Mutations in a minibinder against a bacterial TNase-like protein

The target is a bacterial TNase-like domain-containing protein.

Target sequence: MYEYKAKIIEVYDGDTFTFEVDLGFSITVKEKIRLAGINTPEVRGKSKLEGIVVRDYVRDIILGKEVTIQVFKKGKFGRYIAYVFFDASFMTNGEEGIPCNLTEHLLEKNYGVEFMSDRF

Starting binder sequence: DPEFERLIIIARLMLIIFKRRGGDFDEEAREAAEEMIKRLRKAYEKQKSEMQRFEIQMLINELIEILAKQ

Computed backbone of the complex, before any changes:
């Protein structure tokens, strides 16, 4: 289990992002995350309205911001399976100085459903 | 009715997003709000509970008000 400070530079939907890590020495790594433990509505097809709304919510809380990423493994097609921890101090009743787990936050709000793809 | 409950959750989330953005939202977000209003109006016609109809009408009114501030 490895934790990294990274900047979220793209949010494709509620559970798929691109992060950027500056390694120093003019080296920058950009990689995709599949958010662990949750499936959010798709931004296309029959769930498009829900998907866009959840995506825009996630954009408001993490896009362009530094987060802590807890990586478990590399999934198919070059995506990392990871939890994302963000600073919730901008929300009413958010705990300052304690990172909020994005997966748990979205599940508590019923913005997505539990997803078990990585248990086997 | 889980479909109705899901619609209400998403409508309330849409209002949260719009209030935080202070009316600064793009064409895609505006189109999504207009589609939500259509779905809420259809849900209104299906509901027999006066409380649920009132809740739906209040959500519709709030969405219309926010769209008008643009």

All structures and binding effects described here are predictions from computer-generated models, and none has been measured.

The first mutant has lysine in place of Arg20, a residue in the binder's first helix that only grazes the target's Tyr57, Ile61 and Phe90. If this mutation is made, binding is likely to be far poorer, and the starting design remains the running best. No reliable bound arrangement emerges. Since lysine keeps the positive charge, arginine's reach or flat guanidinium group may matter.

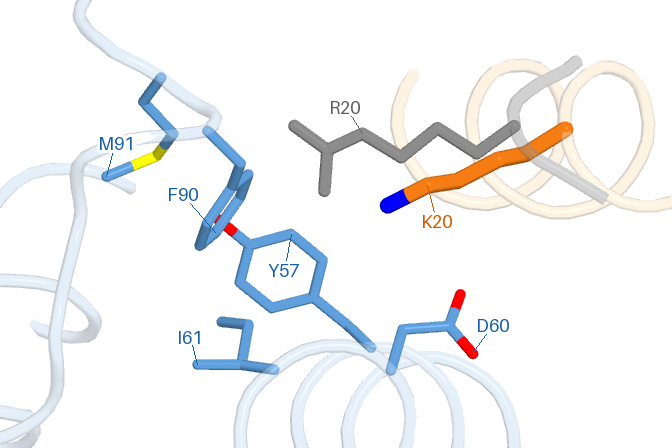
Lysine (orange) in place of Arg20 (gray), with the target's Tyr57, Ile61 and Phe90 among the residues in blue. Dashes in these pictures mark polar contacts in a single prediction; the description keeps to bonds found in a majority of the models.

The next mutant puts tyrosine in place of the same lightly engaged Arg20. In terms of predicted binding, this is a large step backward from the running best. The complex again cannot be modelled with confidence, so an aromatic ring appears to be no substitute, even beside hydrophobic target residues.

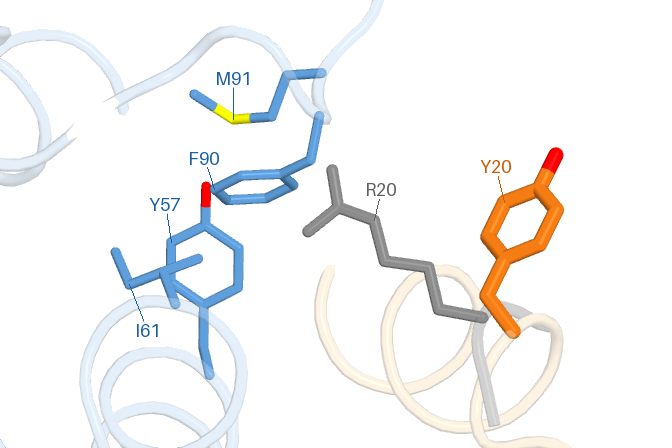
Tyrosine in place of Arg20, overlaid on the earlier pose, near the target's Tyr57, Ile61 and Phe90.

In the binder's second helix, tryptophan is tried in place of Glu28, which rests against the target's Ile52 and forms a salt bridge with its Arg55. Under this mutation, the computed affinity hardly moves, and Glu28 stays. The ring lies against the target's Ile52 and Asp56, while the salt bridge disappears, as does a hydrogen bond from the binder's Arg21 to the Asp56 backbone. Added packing may offset the polar losses.

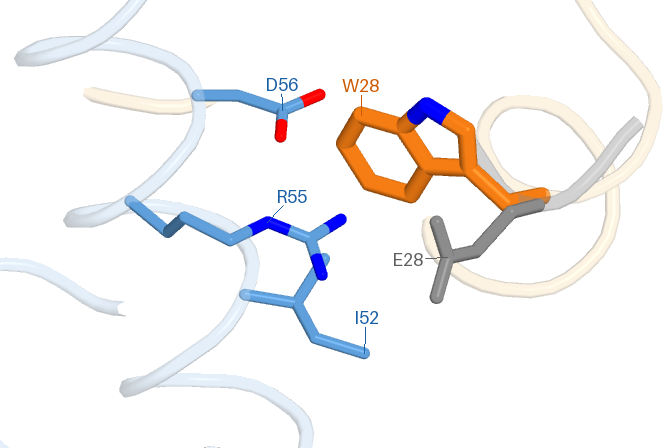
Tryptophan in place of Glu28, with the target's Ile52, Arg55 and Asp56.

Another mutant carries lysine in place of Arg6, a first-helix residue that pairs with the target's Glu50 and hydrogen-bonds to the backbone of its Asn110. Bearing this substitution, the binder is predicted to bind less strongly, so Arg6 is retained. Lysine keeps the salt bridge but loses the hydrogen bond. The binder also shifts: its Ile9 leaves the target's Tyr111, and its Ile10 and Leu13 leave Val53, while new contacts form with the target's Leu49, Arg55 and Asp56. Arginine may hold the helix in position by engaging two partners at once.

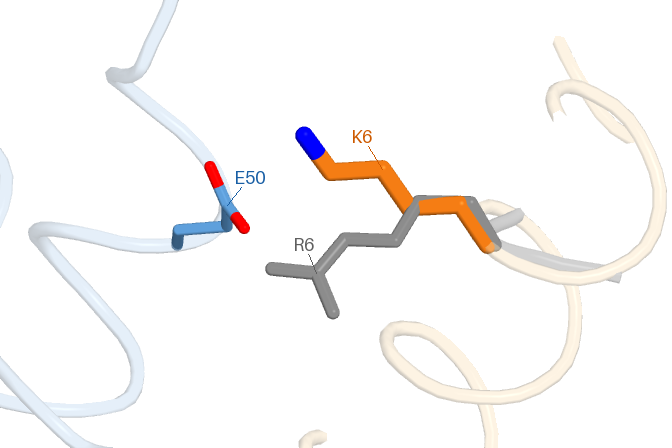
Lysine in place of Arg6, with the old binder overlaid on the new pose, beside the target's Glu50.

Glutamine is then tried in place of Ala32, which sits in the second helix and just brushes the target's Leu49. If this mutation is made, binding is likely to be better, and the mutant becomes the running best. Gln32 settles against Leu49, and the binder's Ile9 gains contact with the target's Asn110. The longer side chain probably fills space that alanine leaves open. The gain comes although the binder's Arg21 loses its backbone hydrogen bond and Glu28 loses its contacts with the target's Ile52 and Arg55.

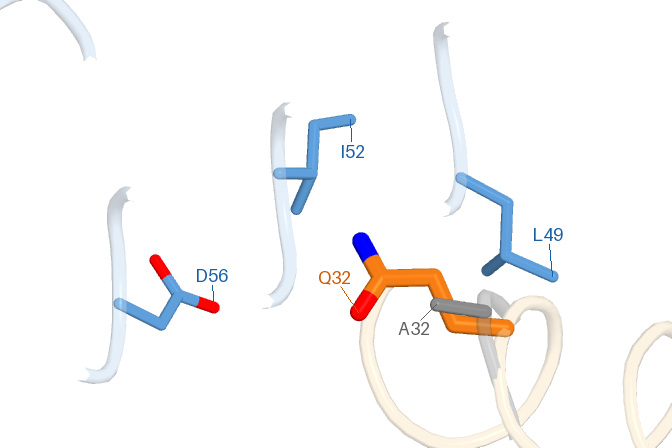
Glutamine in place of Ala32, with the target's Leu49, Ile52 and Asp56.

One turn along, tryptophan is placed where Met36 lies against the target's Leu49. In terms of predicted binding, this is a major step backward, and Met36 is kept. The mutant has no dependable docked structure. A rigid double ring may be too bulky for a space to which flexible methionine can adapt.

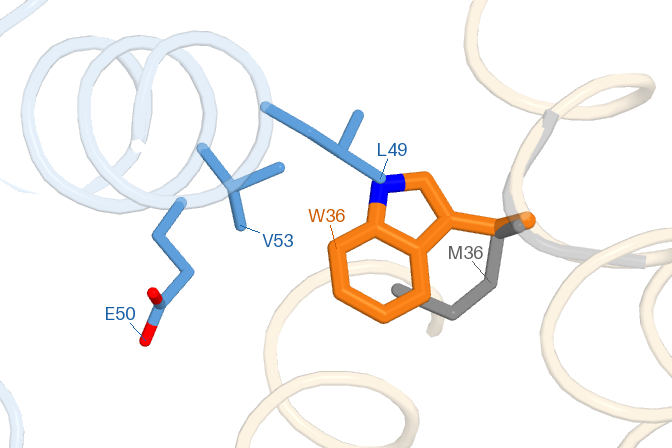
Tryptophan in place of Met36, overlaid on the earlier pose, near the target's Leu49, Glu50 and Val53.

The next mutation is glutamate in place of Arg21, a first-helix residue that forms a salt bridge with the target's Asp60. Under this mutation, the computed affinity falls sharply, and the running best is unchanged. The binder cannot be placed with confidence. Reversing the charge would remove the ion pair and set an acid near the target's Asp56 and Asp60, where repulsion is plausible.

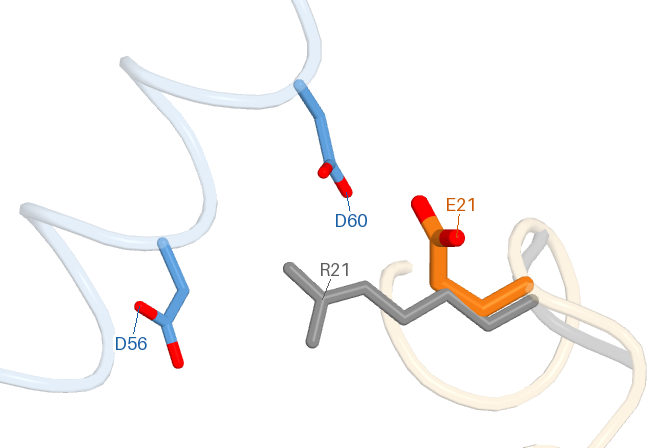
Glutamate in place of Arg21, overlaid on the earlier pose, near the target's Asp56 and Asp60.

Lysine in place of Arg21 offers a different basic group to the same target partner, Asp60. Bearing this substitution, the binder is expected to bind far less strongly, so arginine stays. Its position on the target is again uncertain. Positive charge alone seems insufficient, and the site may need arginine's length and its ability to form paired hydrogen bonds with a carboxylate.

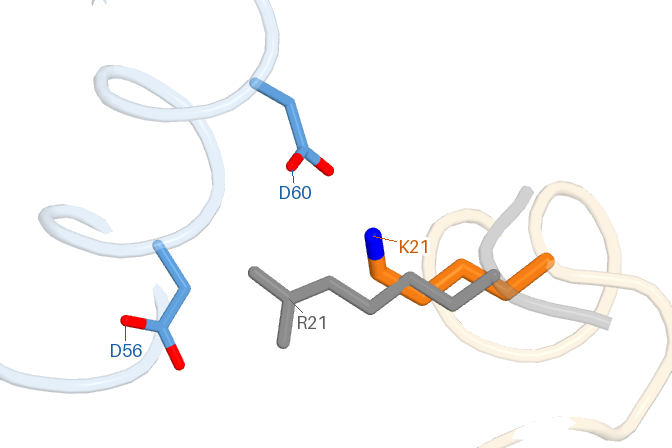
Lysine in place of Arg21, with the target's Asp56 and Asp60.

Alanine is next tried in place of Leu13, which reaches from the first helix to the target's Val53, Val54, Tyr57 and Tyr111. If this mutation is made, binding is likely to be comparable, and the running best keeps its leucine. Alanine touches only Tyr111. The contacts do not explain why losing so much hydrophobic packing costs so little in this sequence.

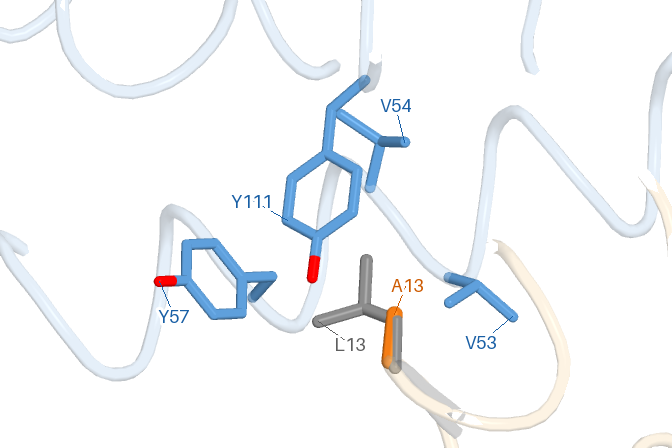
Alanine in place of Leu13, with the target's Val53, Val54, Tyr57 and Tyr111.

Histidine in place of Leu13 brings a ring to the same cluster of target valines and tyrosines. In terms of predicted binding, it is a large step backward, and it is discarded. No credible complex is obtained. Burying polar ring nitrogens in this largely nonpolar hollow may cost more than leaving it partly empty.

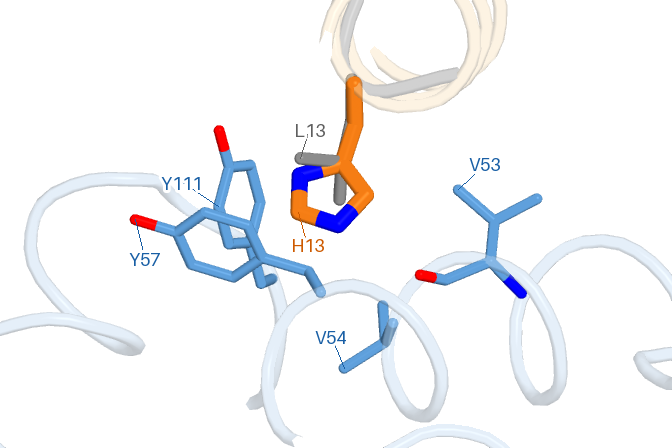
Histidine in place of Leu13, overlaid on the earlier pose, near the target's Val53, Val54, Tyr57 and Tyr111.

The following mutant has tyrosine in place of Ile16, a first-helix residue in only glancing contact with the target's Tyr111. Under this mutation, the computed affinity moves upward, and the design with Gln32 and Tyr16 becomes the running best. The new ring rests against the target's Tyr57. It probably extends the hydrophobic interface by covering aromatic surface that isoleucine does not reach.

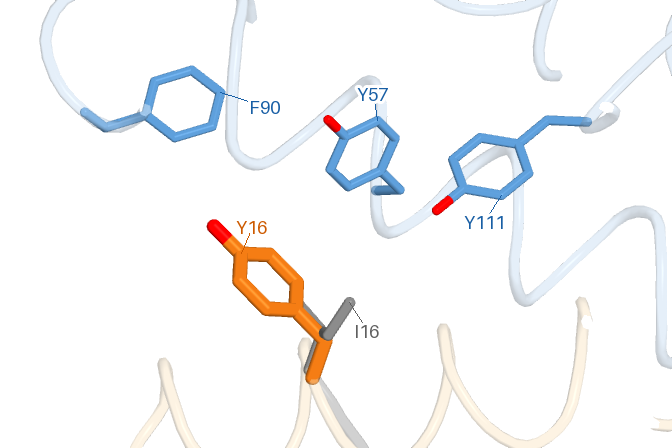
Tyrosine in place of Ile16, with the target's Tyr57, Phe90 and Tyr111.

Methionine is then tried in place of Tyr16, whose partner is the target's Tyr57. Bearing this substitution, the binder is predicted to bind less strongly, and Tyr16 is retained. Methionine also reaches Tyr57, so contact alone does not account for the difference. A broad, rigid ring may suit that surface better than either aliphatic side chain.

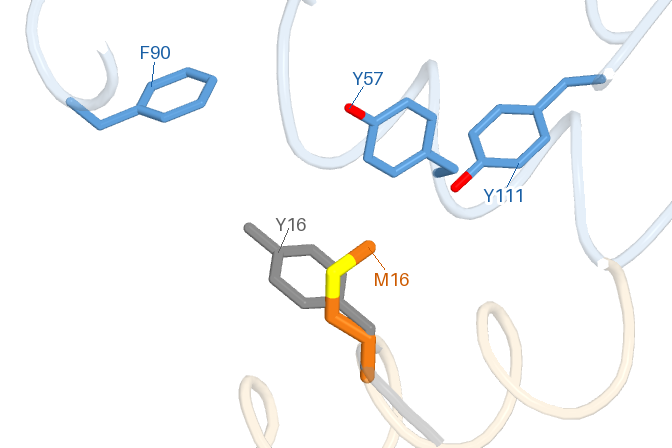
Methionine in place of Tyr16, with the target's Tyr57, Phe90 and Tyr111.

The neighbouring mutation is alanine in place of Ile17, which lies against Val53, Asp56 and Tyr57 on the target's helix. If it is made, binding is likely to be much poorer, so Ile17 stays. The model yields no trustworthy binding geometry. A methyl group presumably cannot span these successive helical turns and leaves a gap in the interface.

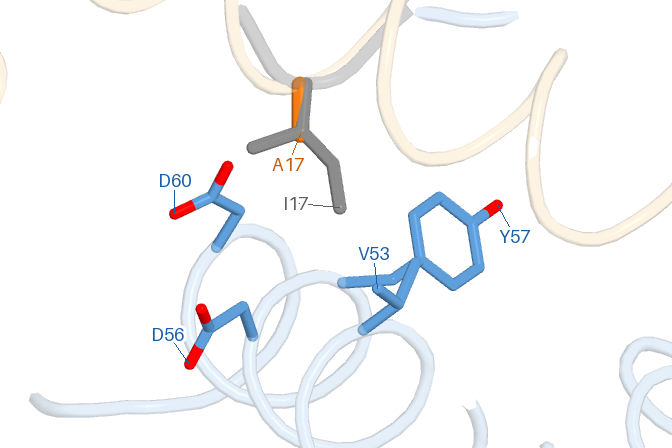
Alanine in place of Ile17, overlaid on the earlier pose, near the target's Val53, Asp56, Tyr57 and Asp60.

Phenylalanine is tried in place of Arg21, still paired with the target's Asp60. In terms of predicted binding, this is a large step backward, and the running best stands. The bound state is once more poorly defined. A nonpolar ring cannot form the salt bridge, and together with the glutamate and lysine mutants this suggests a specific need for arginine.

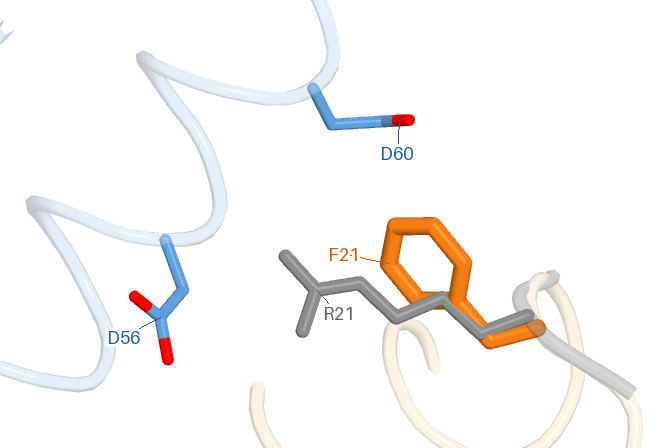
Phenylalanine in place of Arg21, with the target's Asp56 and Asp60.

Alanine in place of Leu13 is now tested in the binder carrying Tyr16, where the leucine still meets the target's Val53, Val54, Tyr57 and Tyr111. Under this mutation, the computed affinity drops steeply, and Leu13 is kept. Alanine again retains only Tyr111, so these contacts do not explain why the same mutation was tolerated earlier. The two backgrounds differ only at position 16, and Tyr16 may rely on leucine to support the packing around the target's Tyr57.

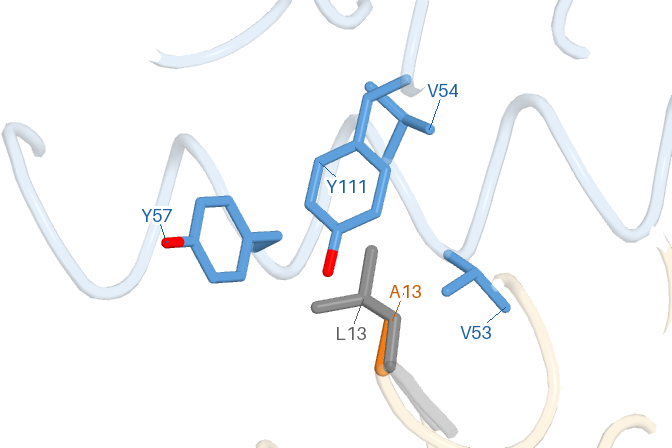
Alanine in place of Leu13, with the target's Val53, Val54, Tyr57 and Tyr111.

Another mutant has tryptophan in place of Arg20, which in the running best leans on the target's Phe90 and lies near the like-charged Lys65. Bearing this substitution, the binder is expected to bind far less strongly, and Arg20 remains. No convincing complex forms, although the possible repulsion is removed. With lysine and tyrosine also disfavored, arginine may offer a particular combination of reach and flat surface, but its sparse contacts do not settle the matter.

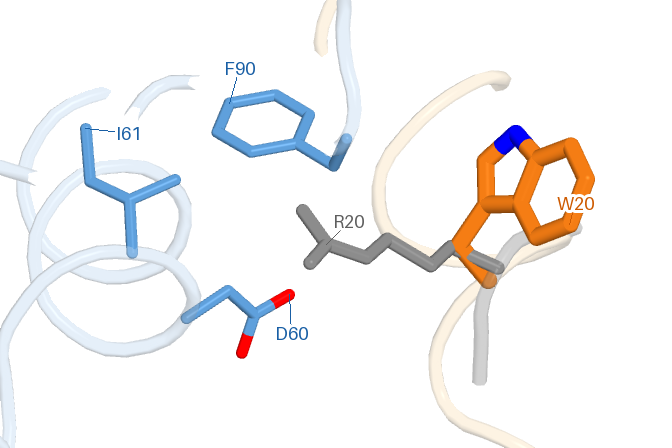
Tryptophan in place of Arg20, overlaid on the earlier pose, near the target's Asp60, Ile61 and Phe90.

Tryptophan is next tried in place of Gln32, which now touches both Leu49 and Ile52 of the target. If this mutation is made, binding is likely to be comparable, and Gln32 is retained. The ring keeps both contacts and adds the target's Lys48, while the binder's Arg21 gains a salt bridge with the target's Asp56. This position appears to have room for bulk, with little further benefit once Leu49 is covered.

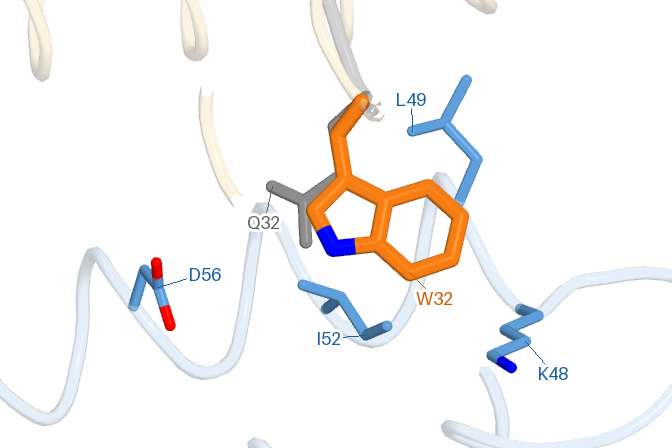
Tryptophan in place of Gln32, with the target's Lys48, Leu49, Ile52 and Asp56.

In the loop between the binder's first two helices, leucine is tried in place of Phe25, which has no consistent contact with the target. In terms of predicted binding, this is an improvement, and the mutant becomes the running best. Leucine makes no lasting target contact either, so the interface does not explain the gain. An indirect effect on the loop or on the arrangement of the helices is possible.

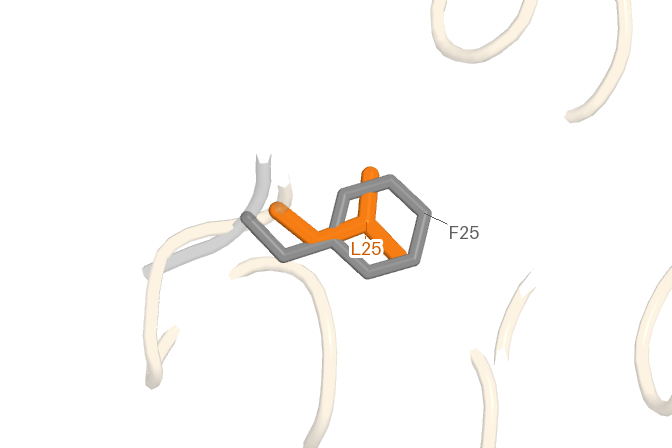
Leucine in place of Phe25, with no target residue close enough to be drawn.

The best design overall combines Tyr16, Leu25 and Gln32. It is predicted to bind far better than the starting design, and its interface is modelled with confidence.

Final binder sequence: DPEFERLIIIARLMLYIFKRRGGDLDEEAREQAEEMIKRLRKAYEKQKSEMQRFEIQMLINELIEILAKQ

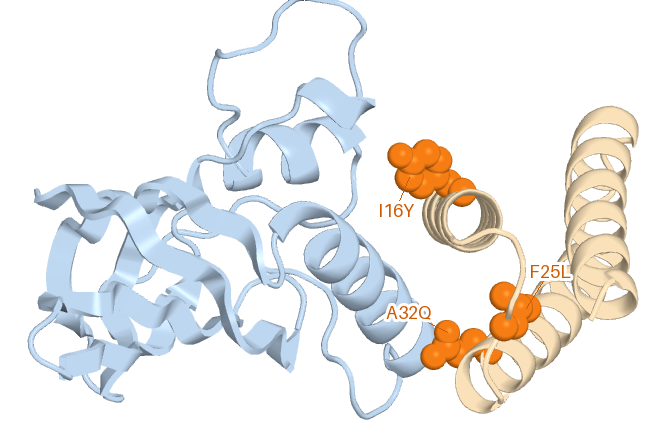
The final complex, with the target in pale blue, the binder in pale orange and the side chains that differ from the start as orange spheres.

The predictions favor a binder whose first helix lays a hydrophobic face over the target's Val53, Val54, Tyr57 and Tyr111. Leu13 and Ile17 supply central aliphatic packing, and an aromatic residue at position 16 extends it across Tyr57. The binder's Ile9, Ile10 and Met14 complete this face, although they are not varied here. Arginine is preferred at three flanking positions: Arg6 by the backbone of the target's Asn110 and Tyr111, Arg20 against its Phe90, and Arg21 paired with its Asp60.

On the second helix, the predictions favor covering the target's Leu49 with flexible methionine at position 36 and a side chain longer than alanine at position 32. The binder's untested Arg39 also touches Leu49 and pairs with the target's Glu50. Positions 28 and 32 tolerate tryptophan without gaining from it, and leucine is preferred to phenylalanine at loop position 25. The changes to avoid are lysine for any of the three first-helix arginines at the interface, aromatic rings at 20 or 21, an acid at 21, tryptophan at 36, histidine at 13, and alanine at 17 or, once Tyr16 is present, at 13.